Student: What is the target?

Tutor: A MoaD/ThiS family protein from Cellvibrionales, possibly just one domain of it. The binder is an antibody Fv.

Student: The target sequence is: MINLLFFGRLGDFAKNVPDTIDASTPREIIEFLQQDFPILAAELRDPHVLIAVNKSIADWDSELTDDCEVAFLPPVTGG

The starting antibody is: VH: EVQLLESGGGLVQPGGSLRLSCAASGFTFSDYSMAWVRQAPGKGLEWVSRILPRTGMTHYADSVKGRFTISRDNSKNTLYLQMNSLRAEDTAVYYCAGDDPKVYTSDGHPDLGLVEHWGQGTLVTVSS VL: DIQMTQSPSSLSASVGDRVTITCRASQSVYKYLAWYQQKPGKAPKLLIYKASTLQTGVPSRFSGSGSGTEFSLTISGLQPDDFATYYCQQQTTVLYTFGQGTKVEIK

Where is the site?

Tutor: It is mostly helical, with nonpolar F13, F32, P38, I39 and A42 among polar residues such as D12, Q35, D36 and E43. Loops add K15, N16, P18 and F37. Antibody residues are marked heavy or light and numbered sequentially along each chain; unmarked residues belong to the target. All structures and effects on binding here are computed, not measured.

Student: The first trial is heavy L52I + heavy P110L. The leucine rests against D36, the proline against Q34. What happens?

Tutor: Predicted binding is far weaker, so the starting design stays the current lead. No reliable placement of the antibody emerges. Isoleucine branches nearer the backbone and may fit poorly beside D36, but either mutation could be responsible.

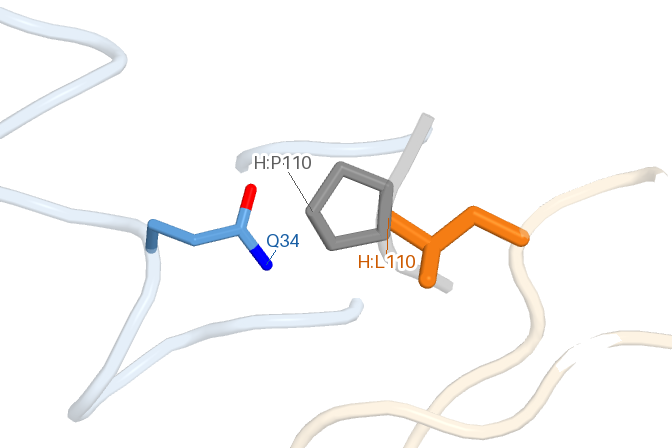
Heavy P110L near Q34, overlaid on the starting pose, with the old side chain gray, the new one orange and target residues blue. Throughout, dashed lines are the polar contacts of just the one model drawn; the text follows the consensus of the predictions, so the two can differ.

Student: Next is heavy P101N + light T93D. The proline has no consistent target contact, and the threonine touches K15.

Tutor: Predicted affinity increases, and both mutations enter the current lead. Heavy N101 reaches P38, while light D93 hydrogen-bonds to N16. Heavy P53 also gains D36, and heavy L112 gains A42. Putting an idle position to work probably helps, though the credit cannot be divided.

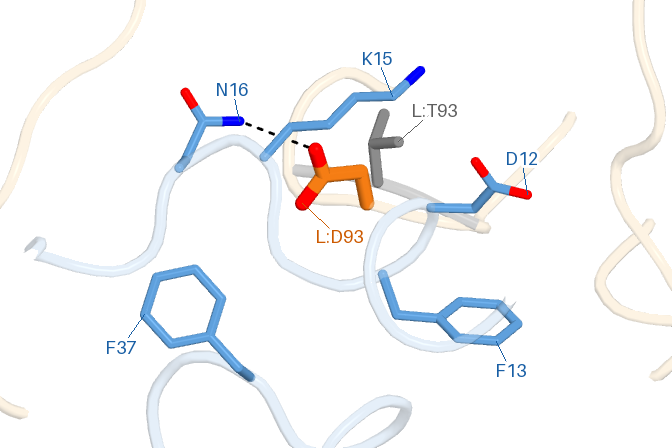
Light T93D with D12, F13, K15, N16 and F37.

Student: What about heavy D31G + light D93E? These aspartates hydrogen-bond to Q35 and N16, respectively.

Tutor: The pair is predicted to be neutral and is not kept. Glycine only grazes Q35, the longer glutamate forms a salt bridge with K15, and light V94 loses N16. Gains and losses may cancel, or these polar contacts may matter little.

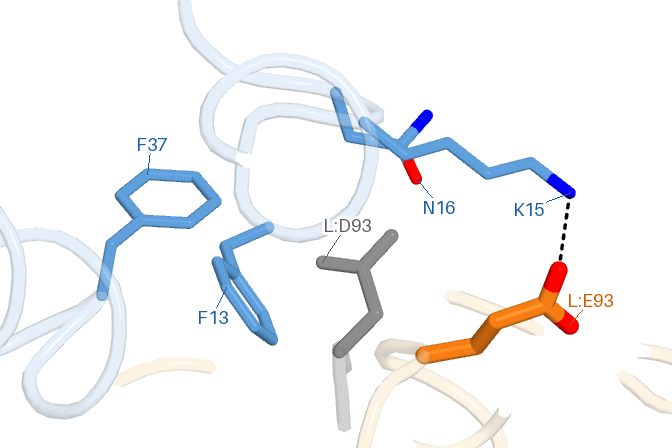
Light D93E with F13, K15, N16 and F37.

Student: Now light Y32V + light T92S. The tyrosine lies against F13 and I39 and hydrogen-bonds to E43; the threonine just brushes D12, F13 and I39.

Tutor: This is predicted to weaken binding greatly. The modelled complex is too uncertain to read contacts from. Valine has neither tyrosine's broad ring nor its hydroxyl, a plausible cause, although serine also removes a methyl group near F13.

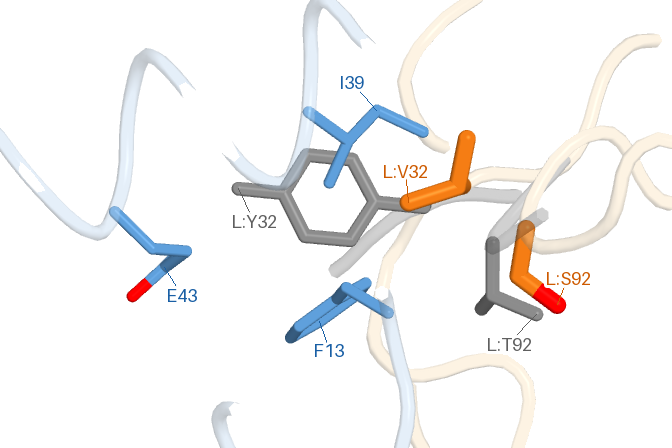
Light Y32V + light T92S with F13, I39 and E43.

Student: And heavy L52R + light D93M? The leucine sits against D36 and F37, and the aspartate bonds to N16.

Tutor: The variant is far inferior by the score, again without a trustworthy pose. Arginine might seem a natural partner for D36, but it may be too long and polar for a spot beside F37. The methionine's share is unknown.

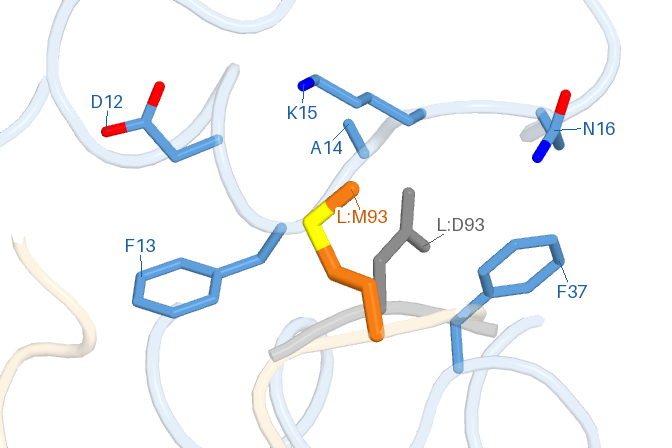
Light D93M with D12, F13, K15, N16 and F37.

Student: Take heavy T55S + light T92L. Heavy T55 touches F32 and D36, bonding to D36 through both backbone and side chain. Light T92 still only skims D12, F13 and I39.

Tutor: Predicted binding is about the same, so the current lead stands. Serine keeps both hydrogen bonds but loses the packing. Leucine settles against F13, while light D93 loses its bond to N16. The hydroxyl may be threonine's more useful part.

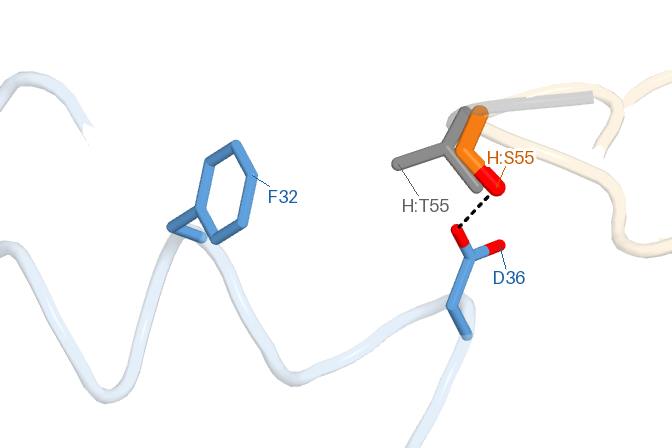
Heavy T55S with F32 and D36.

Student: What of heavy N101M + light T92I? The asparagine contacts P38, and the threonine has those same faint contacts.

Tutor: Together they are predicted to strengthen binding, and both are carried forward. Methionine spans P38 and I39, isoleucine meets F13, and heavy V103 picks up A42. Both mutations put nonpolar side chains against nonpolar target surface, which probably shields more of it from water.

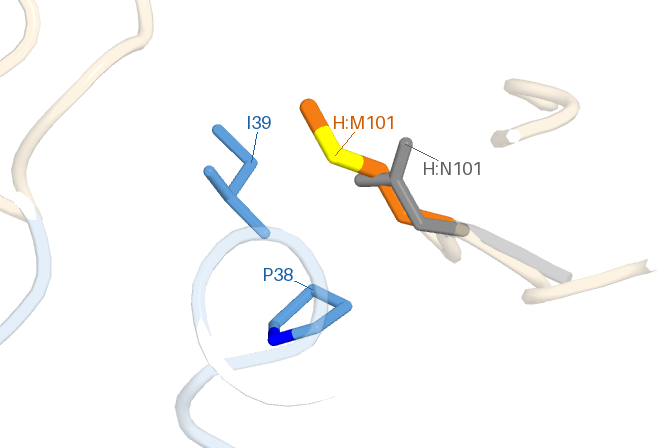
Heavy N101M with P38 and I39.

Student: Then heavy D31Q + heavy P110Y. The aspartate bonds to Q35, and the proline now lies against R45.

Tutor: Predicted affinity is essentially unchanged, and neither is adopted. Glutamine scarcely reaches Q35, while tyrosine keeps the R45 contact. Heavy M57 loses P18, and light V94 loses N16 and F37. Having gone twice at no apparent cost, heavy D31's hydrogen bond looks dispensable.

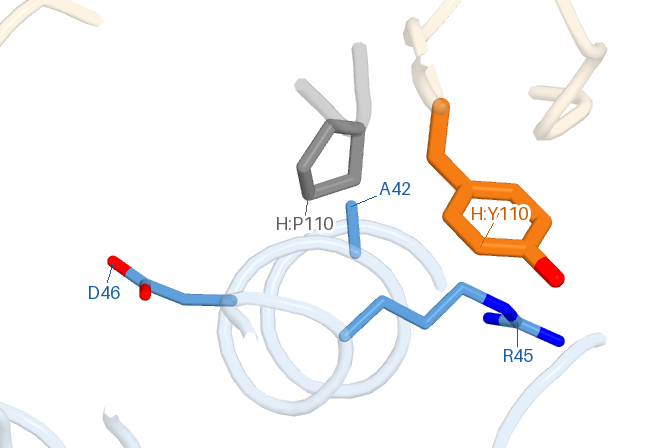
Heavy P110Y with A42, R45 and D46.

Student: How does heavy M101W + heavy L112I fare? Both old residues touch P38 and I39, and the leucine also reaches A42.

Tutor: It is predicted to be beneficial and becomes the current lead. Tryptophan covers P38 and I39, and its backbone hydrogen-bonds to Q34. Isoleucine keeps only A42, which heavy V103 lets go, and light Y32 adds packing against E43. The large ring may cover this patch better, with isoleucine making room, but neither mutation is tested alone.

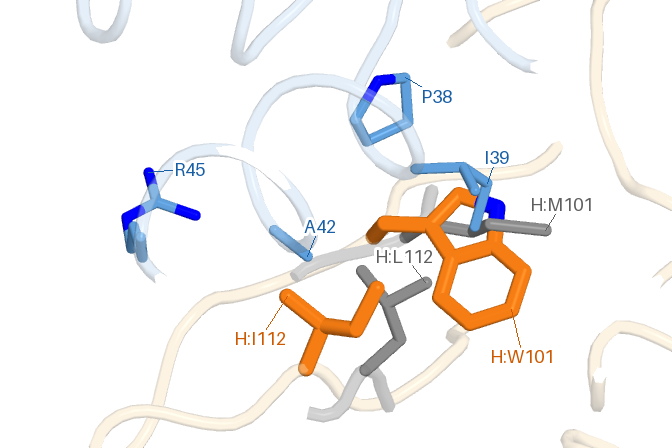
Heavy M101W + heavy L112I with P38, I39, A42 and R45.

Student: Consider light Y32E + light V94K. The tyrosine contacts F13, I39 and E43, with a hydrogen bond to E43; the valine touches N16 and F37.

Tutor: Predicted affinity decreases. Glutamate still meets F13 and I39, but puts a negative charge beside E43, likely trading a hydrogen bond for repulsion. Lysine retains F37 and bonds to D36's backbone, while heavy L52 loses F37.

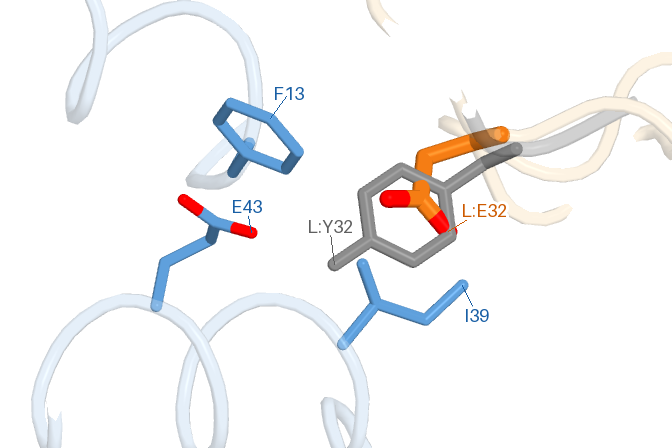
Light Y32E with F13, I39 and E43.

Student: And light Y32L + light V94L, replacing that same tyrosine and valine?

Tutor: Predicted binding is weaker here too. Light L32 keeps F13 and I39 but not E43. Light L94 holds only N16, heavy L52 loses F37, and light D93 gains a salt bridge with K15. Nonpolar bulk alone seems not to replace tyrosine, though the lost F37 contacts may also count.

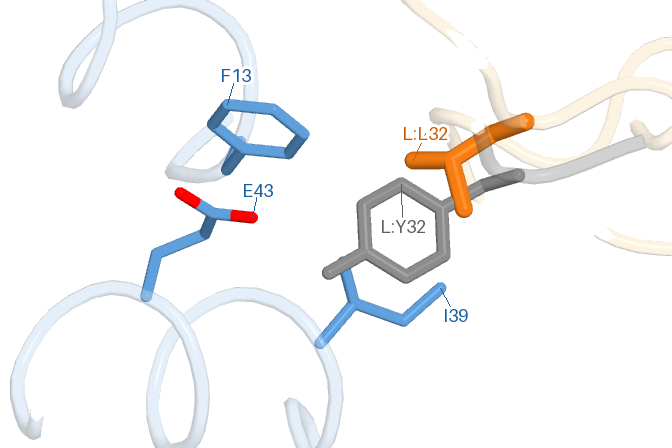
Light Y32L with F13, I39 and E43.

Student: Next comes heavy P53S + light I92E. The proline lies against Q35 and D36, the isoleucine against D12 and F13.

Tutor: The pair is predicted to be strongly deleterious. Yet serine hydrogen-bonds to Q35 and D36, glutamate keeps F13 and forms a salt bridge with K15, and heavy S30 and heavy V103 gain contacts. Light V94 loses F37. The contacts do not explain so large a drop; losing proline's rigidity or placing a charge against F13 might.

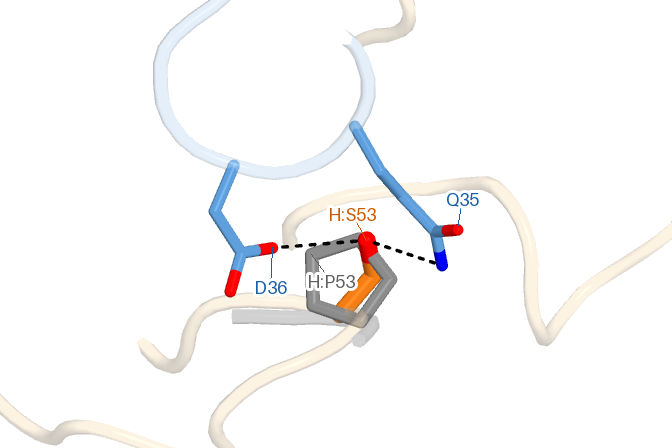
Heavy P53S with Q35 and D36.

Student: What about heavy S30G + heavy P53W? The serine brushes Q35, and the proline contacts Q35 and D36.

Tutor: This is inferior by the score. Glycine has no lasting contact. Tryptophan touches Q35 and bonds to D36 through its backbone, but no longer packs there. Proline may hold the loop in a shape that bulk cannot supply, and glycine could loosen things further.

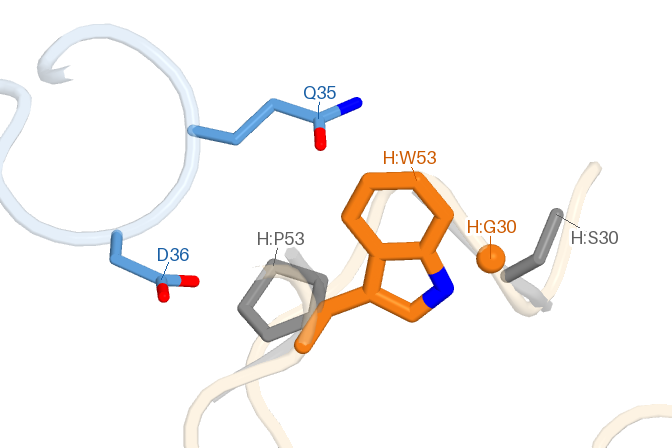
Heavy S30G + heavy P53W with Q35 and D36.

Student: Now heavy P53G + heavy T55D. Both old residues sit against D36; the proline also touches Q35, and the threonine makes its backbone and side-chain bonds to D36.

Tutor: Predicted affinity falls sharply. Both new residues bond to D36 through their backbones, but aspartate replaces the hydroxyl with a like charge beside it. Heavy P110 loses R45. Repulsion and a floppier loop could both contribute.

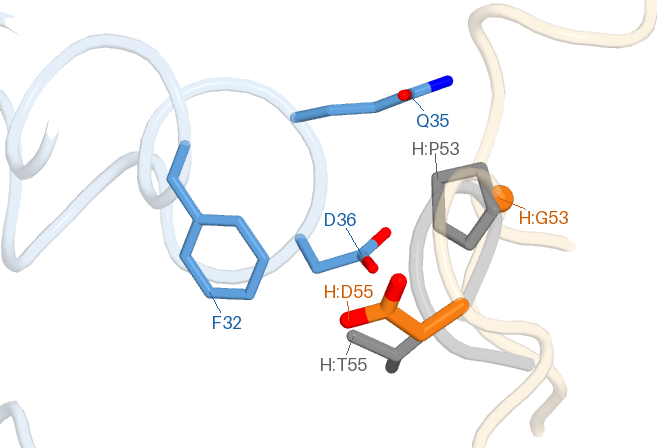
Heavy P53G + heavy T55D with F32, Q35 and D36.

Student: And heavy T55I + light Y30G? The threonine engages D36 as before. The tyrosine covers R9, D12 and F13 and hydrogen-bonds to D12.

Tutor: Predicted binding is much weaker. Isoleucine touches P18 and F32 and keeps the backbone bond to D36, but has no hydroxyl to offer. Glycine loses all the tyrosine's contacts, and heavy P110 loses R45. The damage may come from either end of the site, or both.

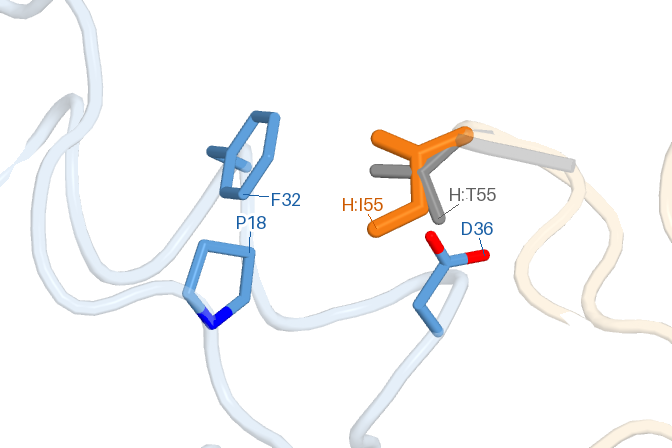
Heavy T55I with P18, F32 and D36.

Student: What does heavy L52E + heavy P53L do? The leucine contacts D36 and F37, the proline Q35 and D36.

Tutor: It is predicted to weaken binding severely. The antibody shifts, leaving both new residues with only glancing contacts. Heavy M57 loses P18, heavy H59 loses N16, and light I92 loses D12. An acid near D36 and a reshaped loop plausibly unseat the wider interface.

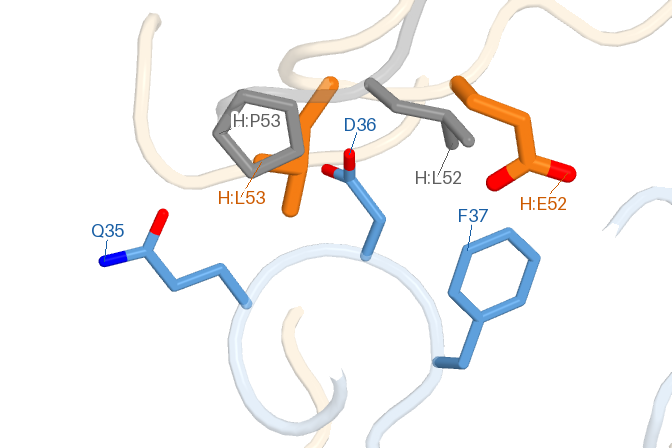
Heavy L52E + heavy P53L with Q35, D36 and F37.

Student: Take light Y30H + light Y32N. Both tyrosines touch F13. The first also contacts R9 and bonds to D12; the second contacts I39 and bonds to E43.

Tutor: Predicted affinity decreases greatly. Histidine preserves R9, F13 and the bond to D12, whereas asparagine hardly reaches F13 or I39 and loses E43. That points toward light position 32 as the larger loss, without proving it.

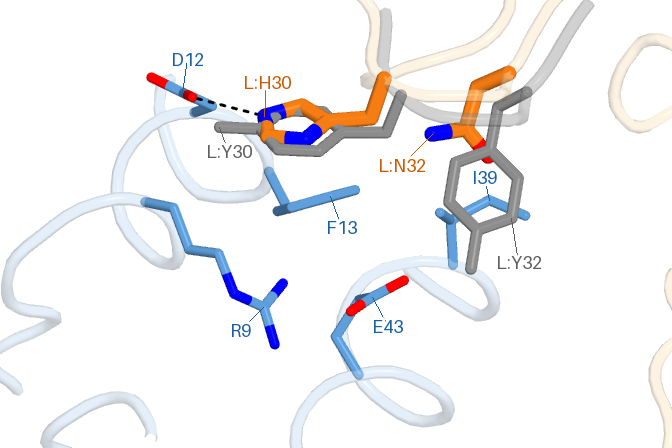
Light Y30H + light Y32N with R9, D12, F13, I39 and E43.

Student: And light I92L + light V94H? The isoleucine touches D12 and F13, the valine N16 and F37.

Tutor: The result is comparable by the score, so the current lead stays. Leucine keeps F13, while histidine keeps F37 and bonds to D36's backbone. Light D93 gains a salt bridge with K15, but heavy L52, heavy P53 and heavy M57 lose F37, D36 and P18, respectively. These exchanges may balance.

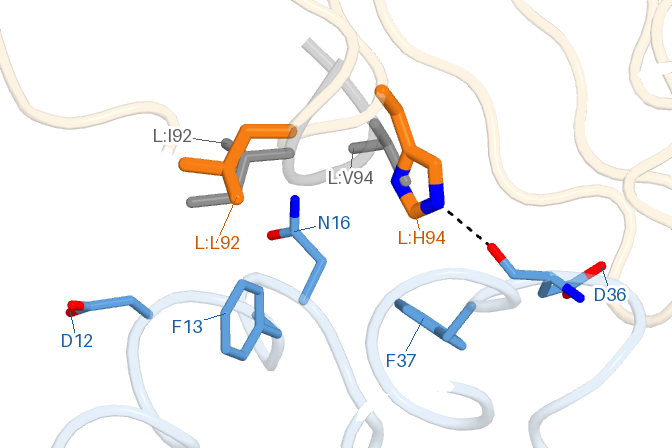
Light I92L + light V94H with D12, F13, N16, D36 and F37.

Student: Which design is best overall?

Tutor: The one carrying heavy P101W + heavy L112I + light T92I + light T93D. Its predicted binding is far stronger than the starting design's, and its interface is modelled with confidence.

Its sequence is: VH: EVQLLESGGGLVQPGGSLRLSCAASGFTFSDYSMAWVRQAPGKGLEWVSRILPRTGMTHYADSVKGRFTISRDNSKNTLYLQMNSLRAEDTAVYYCAGDDWKVYTSDGHPDIGLVEHWGQGTLVTVSS VL: DIQMTQSPSSLSASVGDRVTITCRASQSVYKYLAWYQQKPGKAPKLLIYKASTLQTGVPSRFSGSGSGTEFSLTISGLQPDDFATYYCQQQIDVLYTFGQGTKVEIK

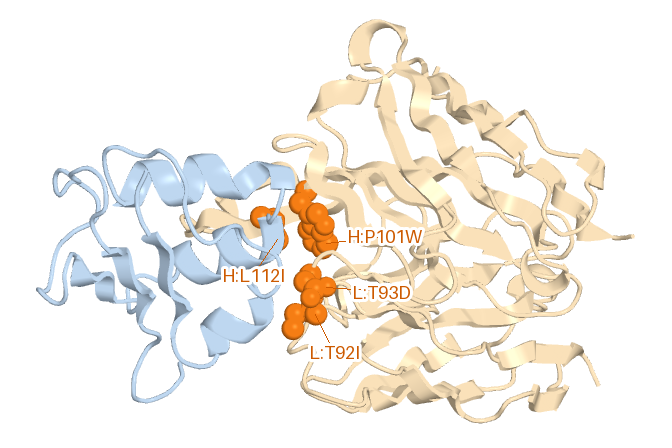
The final complex, with the target pale blue, the antibody pale orange and side chains that differ from the start as orange spheres.

Student: So what does this target want from a binder?

Tutor: Every trial pairs mutations, so single-position advice is inference. The predictions favor nonpolar cover for its nonpolar patches: tryptophan at heavy 101 over P38 and I39, accompanied by isoleucine at heavy 112 beside A42, and isoleucine or leucine at light 92 against F13. They favor tyrosines at light 30 and light 32, whose rings meet F13 while their hydroxyls can bond to D12 and E43. Around D36, they favor leucine at heavy 52, proline at heavy 53 and a small hydroxyl side chain at heavy 55. Heavy 31, heavy 110, light 93 and light 94 appear to accept some variation.

They disfavor acids beside D36, E43 or F13, shrinking the two tyrosines, and replacing heavy L52 or heavy P53, even when new hydrogen bonds appear in return.